The target is a nuclear transport factor 2 family protein from Actinomycetota.

Target sequence: MAHDRSEMEEAFARYCAAAAHGGATGDWRPWVETFVPEVHYVEHLYGEFHGREEVLAWITDTMAPWPISHMREFPWDWYTIDAEQGWLVGQVENRFVDPGDGEVYEGANWTRLVYAGDGLWASEEDVYNPAHFATVVRDWLQAWRTHHPDQPDGPPAPG

Starting binder: MRKKSEAQEIFELMMALLQRFPKKGGEFSEEEERLFDKLLELLQEAIFEEWQEYRRRARRRRR

This is the structural model for those sequences.
């Protein structure tokens, strides 16, 4: 389905801003609203989710618990748009906050976004190696505990 | 209502175990590292089995 490239670039910018908001605040609703209501979301470890409600529940539950709550930045290394197909494909990092040593701890996934028109995405598919992500989490936790010996399981939960 | 895949279950177990490792100091013991490495092997096997299922389903739909 052919689309306008500029329109897709603008929709992607809003998608990225909403994801940054989600990572910074834990509020993923603006990000979910960048998809159509009947979104099809394919996550290669966690499975498939249909509709905004399922996607919102999944992302909120996945990103809230320690230590994933400290994976807060999602910069894209590269992306490409095929406007004739309505696809955006790229590599996005899932980056932890600095654990105290100045090193970057991140794991990349490849993502395809399928554009629906009108500023909204019809679907997302995320592909990665979960074993690599597990090692990123381990390495980050070791670094965090080295530099935060009084908070080895993270800051106290609010309330 | 898809039940969790074996890969997802192993990954979530690994996340839970990392949180239960000793909380002082930064480095894990050799025993903890071996446990983590064994779980990585099991995760990779579960991922491989899941990919085989996807390929079988995709072939059936094309036939």
């Amino acid at each position: 389905m052919a689309h306008d490239r500029s329109e897709m670039e603008e929709a992607f910018a809003r998608y990225c801003a909403a994801a940054a908001h989600g990572g910074a605040t834990g509020d993923w609703r603006p990000w979910v609203e960048t998809f159509v209501p009947e979104v099809h979301y394919v996550e290669h470890l966690y499975g498939e989710f249909h509709g905004r409600e399922e996607v919102l529940a999944w992302i909120t539950d996945t990103m809230a618990p320690w230590p994933i709550s400290h994976m807060r930045e999602f910069p894209w290394d590269w992306y490409t748009i095929d406007a004739e197909q309505g696809w955006l494909v790229g590599q996005v990092e899932n980056r932890f906050v600095d654990p105290g040593d100045g090193e970057v701890y991140e794991g990349a996934n490849w993502t395809r976004l399928v554009y629906a028109g009108d500023g909204l995405w019809a679907s997302e598919e995320d592909v990665y190696n979960p074993a690599h992500f597990a090692t990123v989490v381990r390495d980050w936790l070791q670094a965090w505990r080295t530099h935060h010996p009084d908070q080895p399981d993270g800051p106290p939960a609010p309330g | 209502m898809r039940k969790k895949s074996e890969a997802q279950e192993i990954f979530e177990l690994m996340m839970a175990l990392l949180q239960r490792f000793p909380k002082k100091g930064g480095e894990f013991s050799e025993e903890e590292e071996r446990l983590f490495d064994k779980l990585l092997e099991l995760l990779q096997e579960a991922i491989f089995e899941e990919w085989q299922e996807y390929r079988r389903r995709a072939r059936r739909r094309r036939r």

All structures and outcomes here were computed, and none has been tested experimentally.

## Round 1: L18T

L18T was predicted to weaken binding. From the binder's first helix, leucine had rested against the target's V137, R138 and L141, with a backbone hydrogen bond to R145. Threonine kept only R138, and binder E33 also lost its hydrogen bond to target Q142. A short, polar side chain probably could not cover this largely greasy patch.

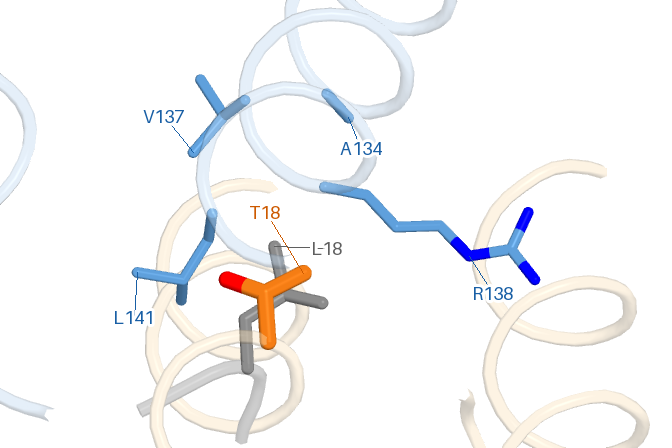
L18T beside target A134, V137, R138 and L141, with the old side chain gray, the new one orange and target residues blue. Throughout, dashed lines are the polar contacts of just the one model drawn; the description keeps to bonds found in a majority of the models.

## Round 2: P22A

When P22A was introduced into the incumbent, still the starting design, predicted binding held steady. This loop proline had only grazed target R145, and alanine brushed R145, P152 and D153. Backbone hydrogen bonding to R145 shifted from binder L18 to G25 and G26, apparently an even trade, and proline stayed.

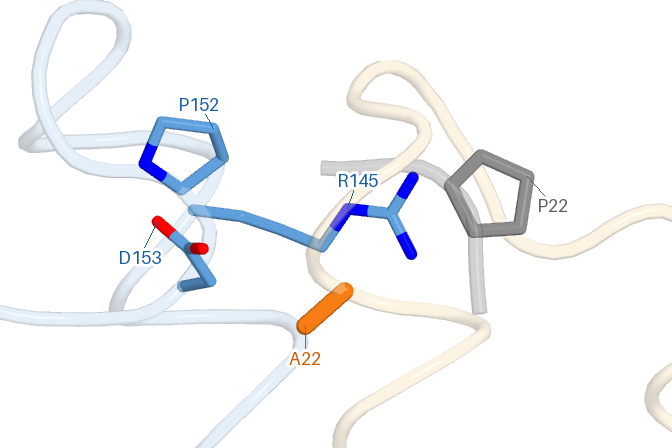
P22A near target R145, P152 and D153, with the old binder laid onto the new pose.

## Round 3: L43F

The binder with L43F was a weaker predicted hit than the incumbent. In the second helix, phenylalanine kept leucine's contacts with target P130 and A131 and added L45. Although binder Q8 gained hydrogen bonds to the target backbone, binder F11 lost P130 and Q19 lost P67. The larger ring may have displaced its neighbors.

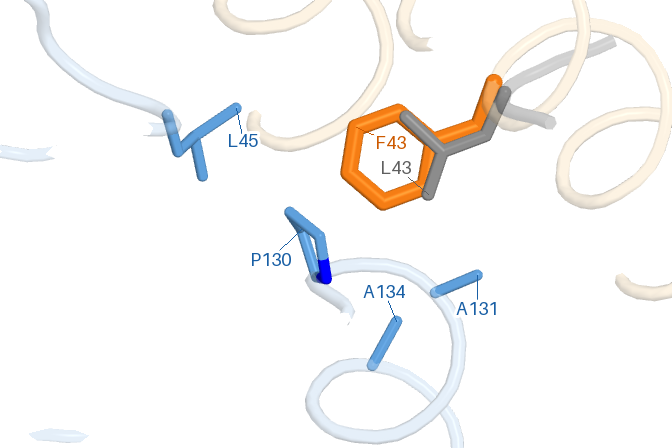
L43F with target L45, P130, A131 and A134.

## Round 4: I47T

I47T strengthened predicted binding and became the incumbent. Both residues, in the second helix, lay against target P130. Elsewhere, binder K23 moved up against target R145, bringing like charges together. These contacts do not explain the gain, though a smaller, more polar side chain evidently suited the position.

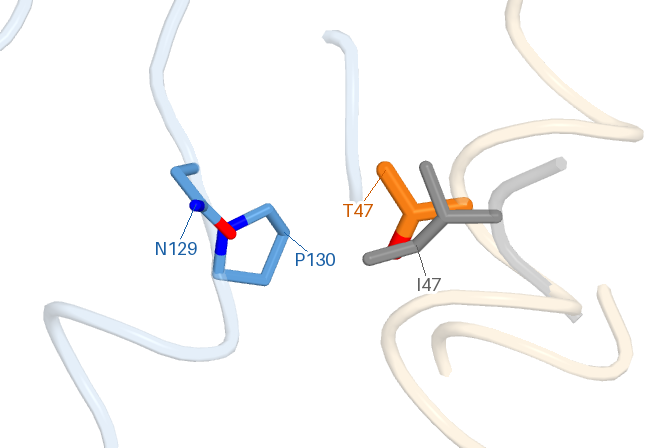
I47T next to target N129 and P130.

## Round 5: Q8F

With Q8F in the incumbent, modelled binding was about the same. Glutamine and phenylalanine both leaned on target Y46 from the first helix. The aromatic ring found no new partner, and glutamine was retained.

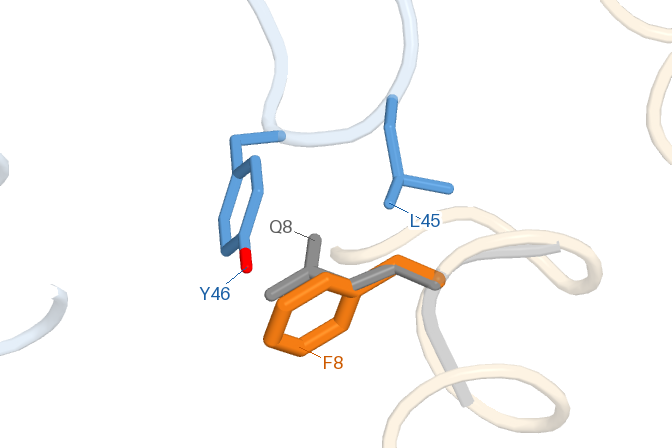
Q8F beside target L45 and Y46.

## Round 6: F11S

The F11S binder was a far weaker predicted hit. Phenylalanine had reached from the first helix to both L45 and A134 of the target, whereas serine scarcely reached L45. Binder Q19 also came away from target W66, and K23 from R145. Removing the ring probably left a hydrophobic gap that loosened the wider interface.

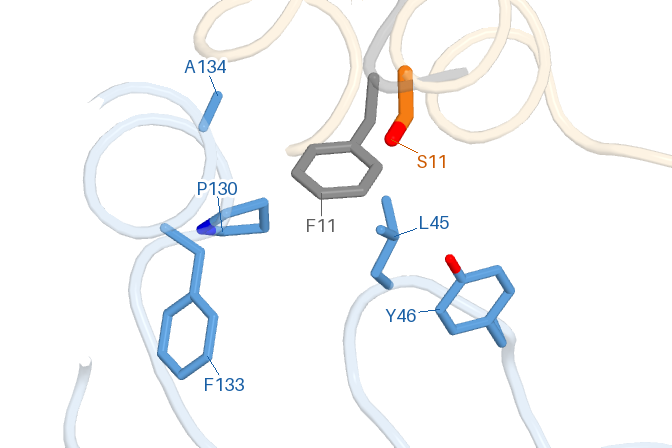
F11S among target L45, Y46, P130, F133 and A134.

## Round 7: K23R

K23R left predicted binding essentially unchanged. The loop lysine had touched target R145, P152 and D153, forming a salt bridge with D153 but sitting close to the positive charge of R145. Arginine merely grazed R145. Losing the bridge had no clear cost, though the swap was not kept.

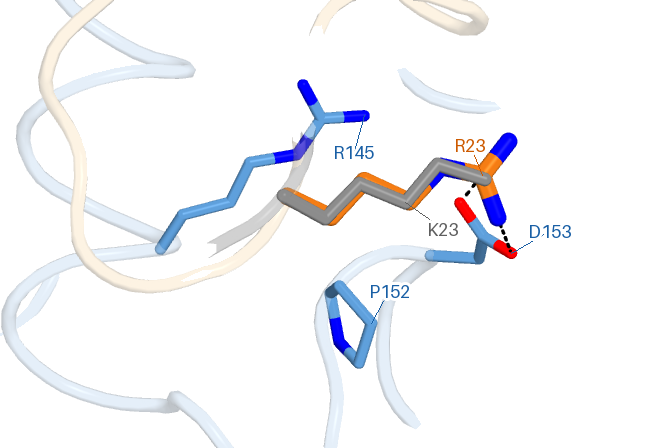
K23R with target R145, P152 and D153.

## Round 8: K23T

When K23T was introduced instead, predicted binding again held steady. Threonine made no lasting contact with the target, while binder R2 gained a hydrogen bond to the backbone of target Y46. Lysine stayed, but both swaps suggest it contributed little overall, perhaps because repulsion from R145 offset attraction to D153.

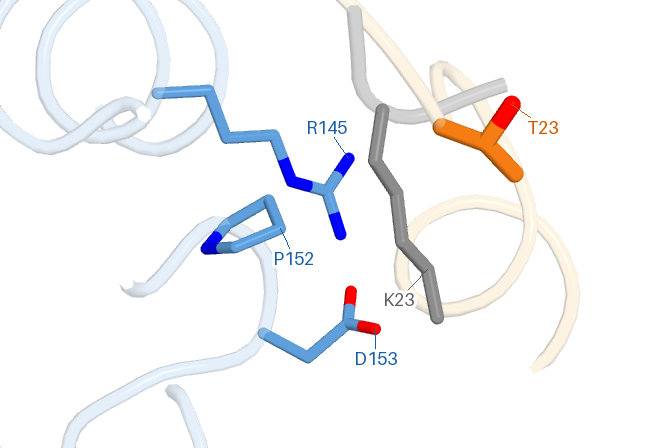
K23T with target R145, P152 and D153.

## Round 9: L40I and F48V

The binder with L40I and F48V was a stronger predicted hit and became the incumbent. Both sit in the second helix. Leucine 40 had contacted target A131 and T135, and isoleucine kept only A131. Neither residue at position 48 engaged the target consistently. The contacts offer no explanation, and neither swap can be credited alone.

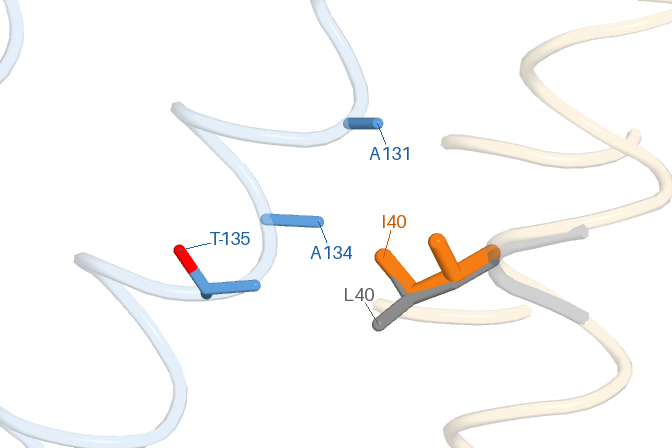
L40I beside target A131, A134 and T135.

## Round 10: F11I

F11I was predicted to weaken binding sharply. Isoleucine held target L45 but lost A134. Binder M15 lost A134 too, and Q19 left target W66 and P67. New hydrogen bonds from binder Q8, F21 and Y54 did not compensate. Taken with serine, this suggests that position 11 needed the ring's reach and shape as well as hydrophobicity.

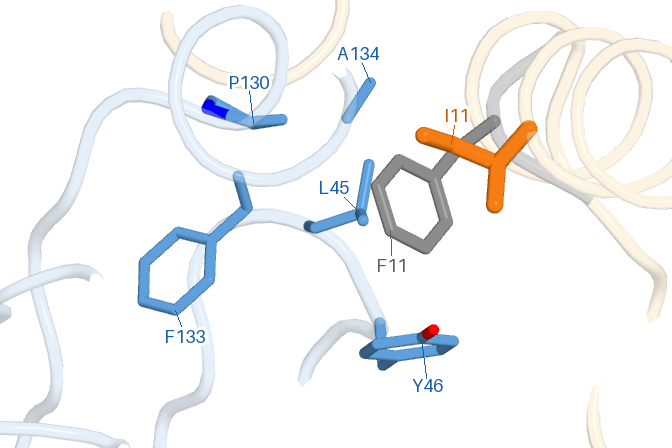
F11I among target L45, Y46, P130, F133 and A134.

## Round 11: F21M

When F21M was introduced, predicted binding improved, and the swap was carried forward. The loop phenylalanine had only skimmed target R145. Methionine settled against L141 and Q142 and made a backbone hydrogen bond to R145. Binder Q19 left target W66 for a new hydrogen bond to R145, L18 lost its backbone bond to R145, and K24 reached target P149. A flexible hydrophobic chain probably fitted along this target helix better than a rigid ring.

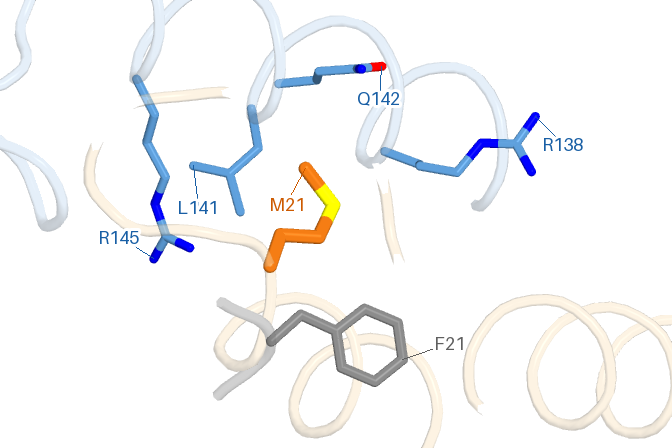
F21M with target R138, L141, Q142 and R145.

## Round 12: K24R

The K24R binder was predicted to be comparable to the incumbent. Both long, positive side chains lay against target P149 from the binder's loop. Arginine added no new interaction, and lysine remained.

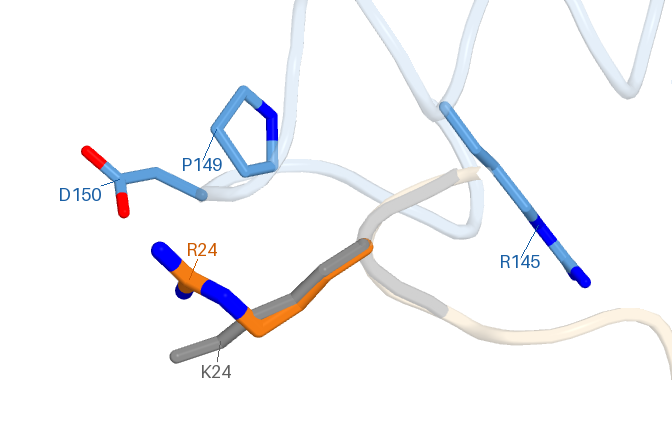
K24R near target R145, P149 and D150.

## Round 13: R20P

R20P greatly weakened predicted binding. Arginine, at the end of the first helix, had made only glancing contact with target R145, yet the proline variant could not be placed reliably on the target. Proline lacks a backbone amide hydrogen and restricts backbone geometry, so it may have distorted the turn carrying binder Q19 and M21.

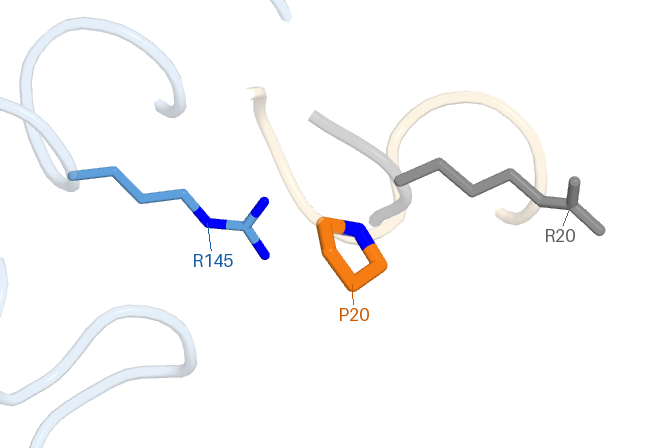
R20P near target R145, with the variant laid onto the earlier design's pose.

## Round 14: A7K and M15Y

When A7K and M15Y went in together, predicted binding fell steeply. In the first helix, alanine had just brushed target L45, while methionine had nestled against A134 and V137. The variant's placement was too uncertain to read new contacts. A charge beside L45 or a bulky ring at position 15 could each be responsible, and the round cannot separate them.

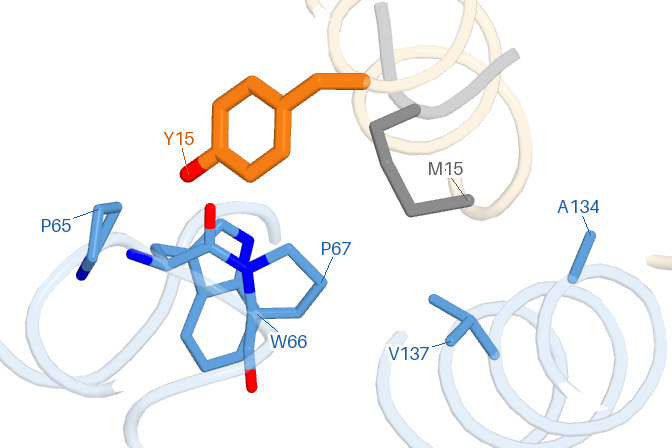
M15Y with target P65, W66, P67, A134 and V137, the variant laid onto the earlier design's pose.

## Round 15: M14F

The M14F binder was a much weaker predicted hit. In the first helix, phenylalanine kept methionine's contact with target A134 and added R138. Binder M15, however, shifted from A134 to target P67 and I68, L18 took over L141 from M21, and Q19 lost a hydrogen bond to R145. The ring seems to have pushed the helix out of its earlier fit.

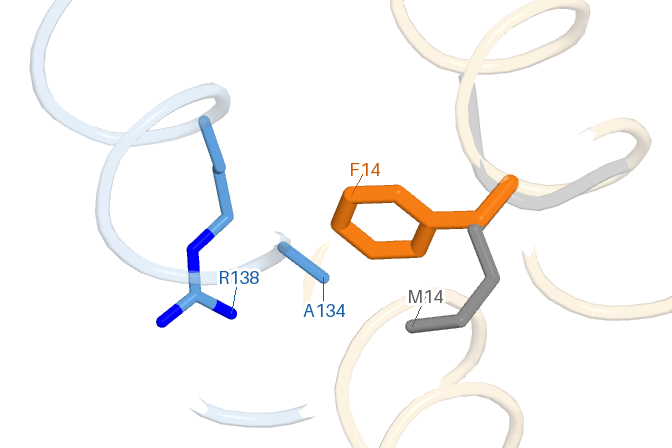
M14F beside target A134 and R138.

## Round 16: E50D and R61K

E50D with R61K left predicted binding about where it was, and the pair was not kept. In the second helix, glutamate had grazed target H44 and arginine had formed a salt bridge with target E48. Neither shorter replacement held a contact. That bridge appeared dispensable, perhaps because binder R57 also paired with E48 in the incumbent.

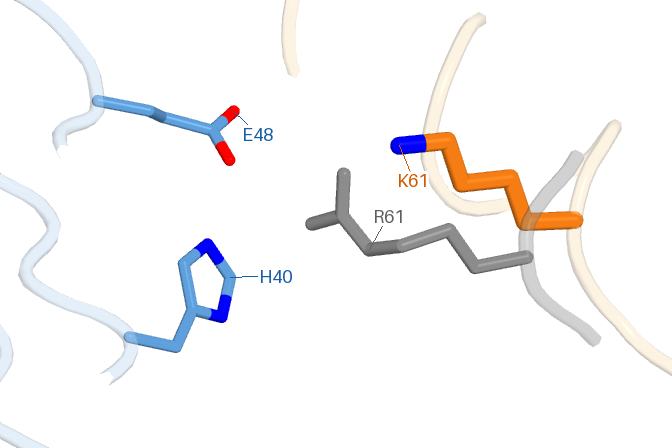
R61K near target H40 and E48.

## What the target favors

The best design came from round 11 and carried F21M, L40I, I47T and F48V. It was predicted to bind far better than the start, with a confidently modelled interface.

Final binder: MRKKSEAQEIFELMMALLQRMPKKGGEFSEEEERLFDKLIELLQEATVEEWQEYRRRARRRRR

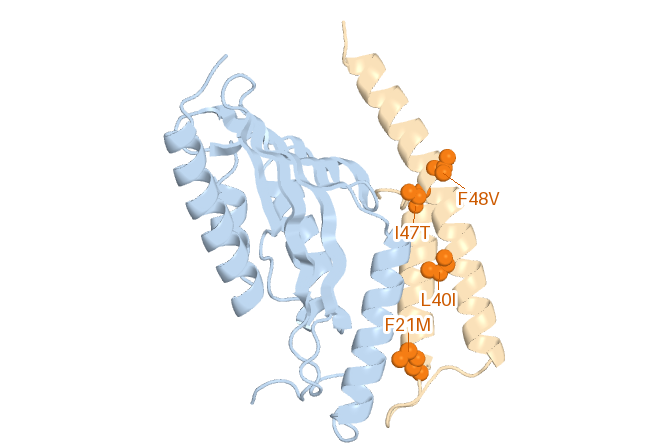
The final complex, with the target pale blue, the binder pale orange and side chains that differ from the start as orange spheres.

The predictions favor a closely fitted hydrophobic face on the binder's first helix: phenylalanine at 11 spanning target L45 and A134, methionine at 14 against A134, and leucine at 18 against V137 and R138. M15 belongs to that face, though it was never changed alone. In the loop, they favor flexible methionine at 21 against target L141 and Q142, with binder Q19 and M21 hydrogen bonding to R145.

On the second helix, they favor leucine at 43 against target P130 and A131, threonine at 47, and I40 with V48 as a pair. Other modelled contacts there were never varied: binder E33 with target R138, F36 with A134, T135 and R138, and W51 and Y54 around H44.

Binder positions 8, 22, 23, 24, 50 and 61 tolerated the swaps tried, even where salt bridges were lost. The predictions argue against shrinking 11 or 18, putting proline at 20, combining K7 with Y15, and placing phenylalanine at 14 or 43, where added contacts came with a worse result.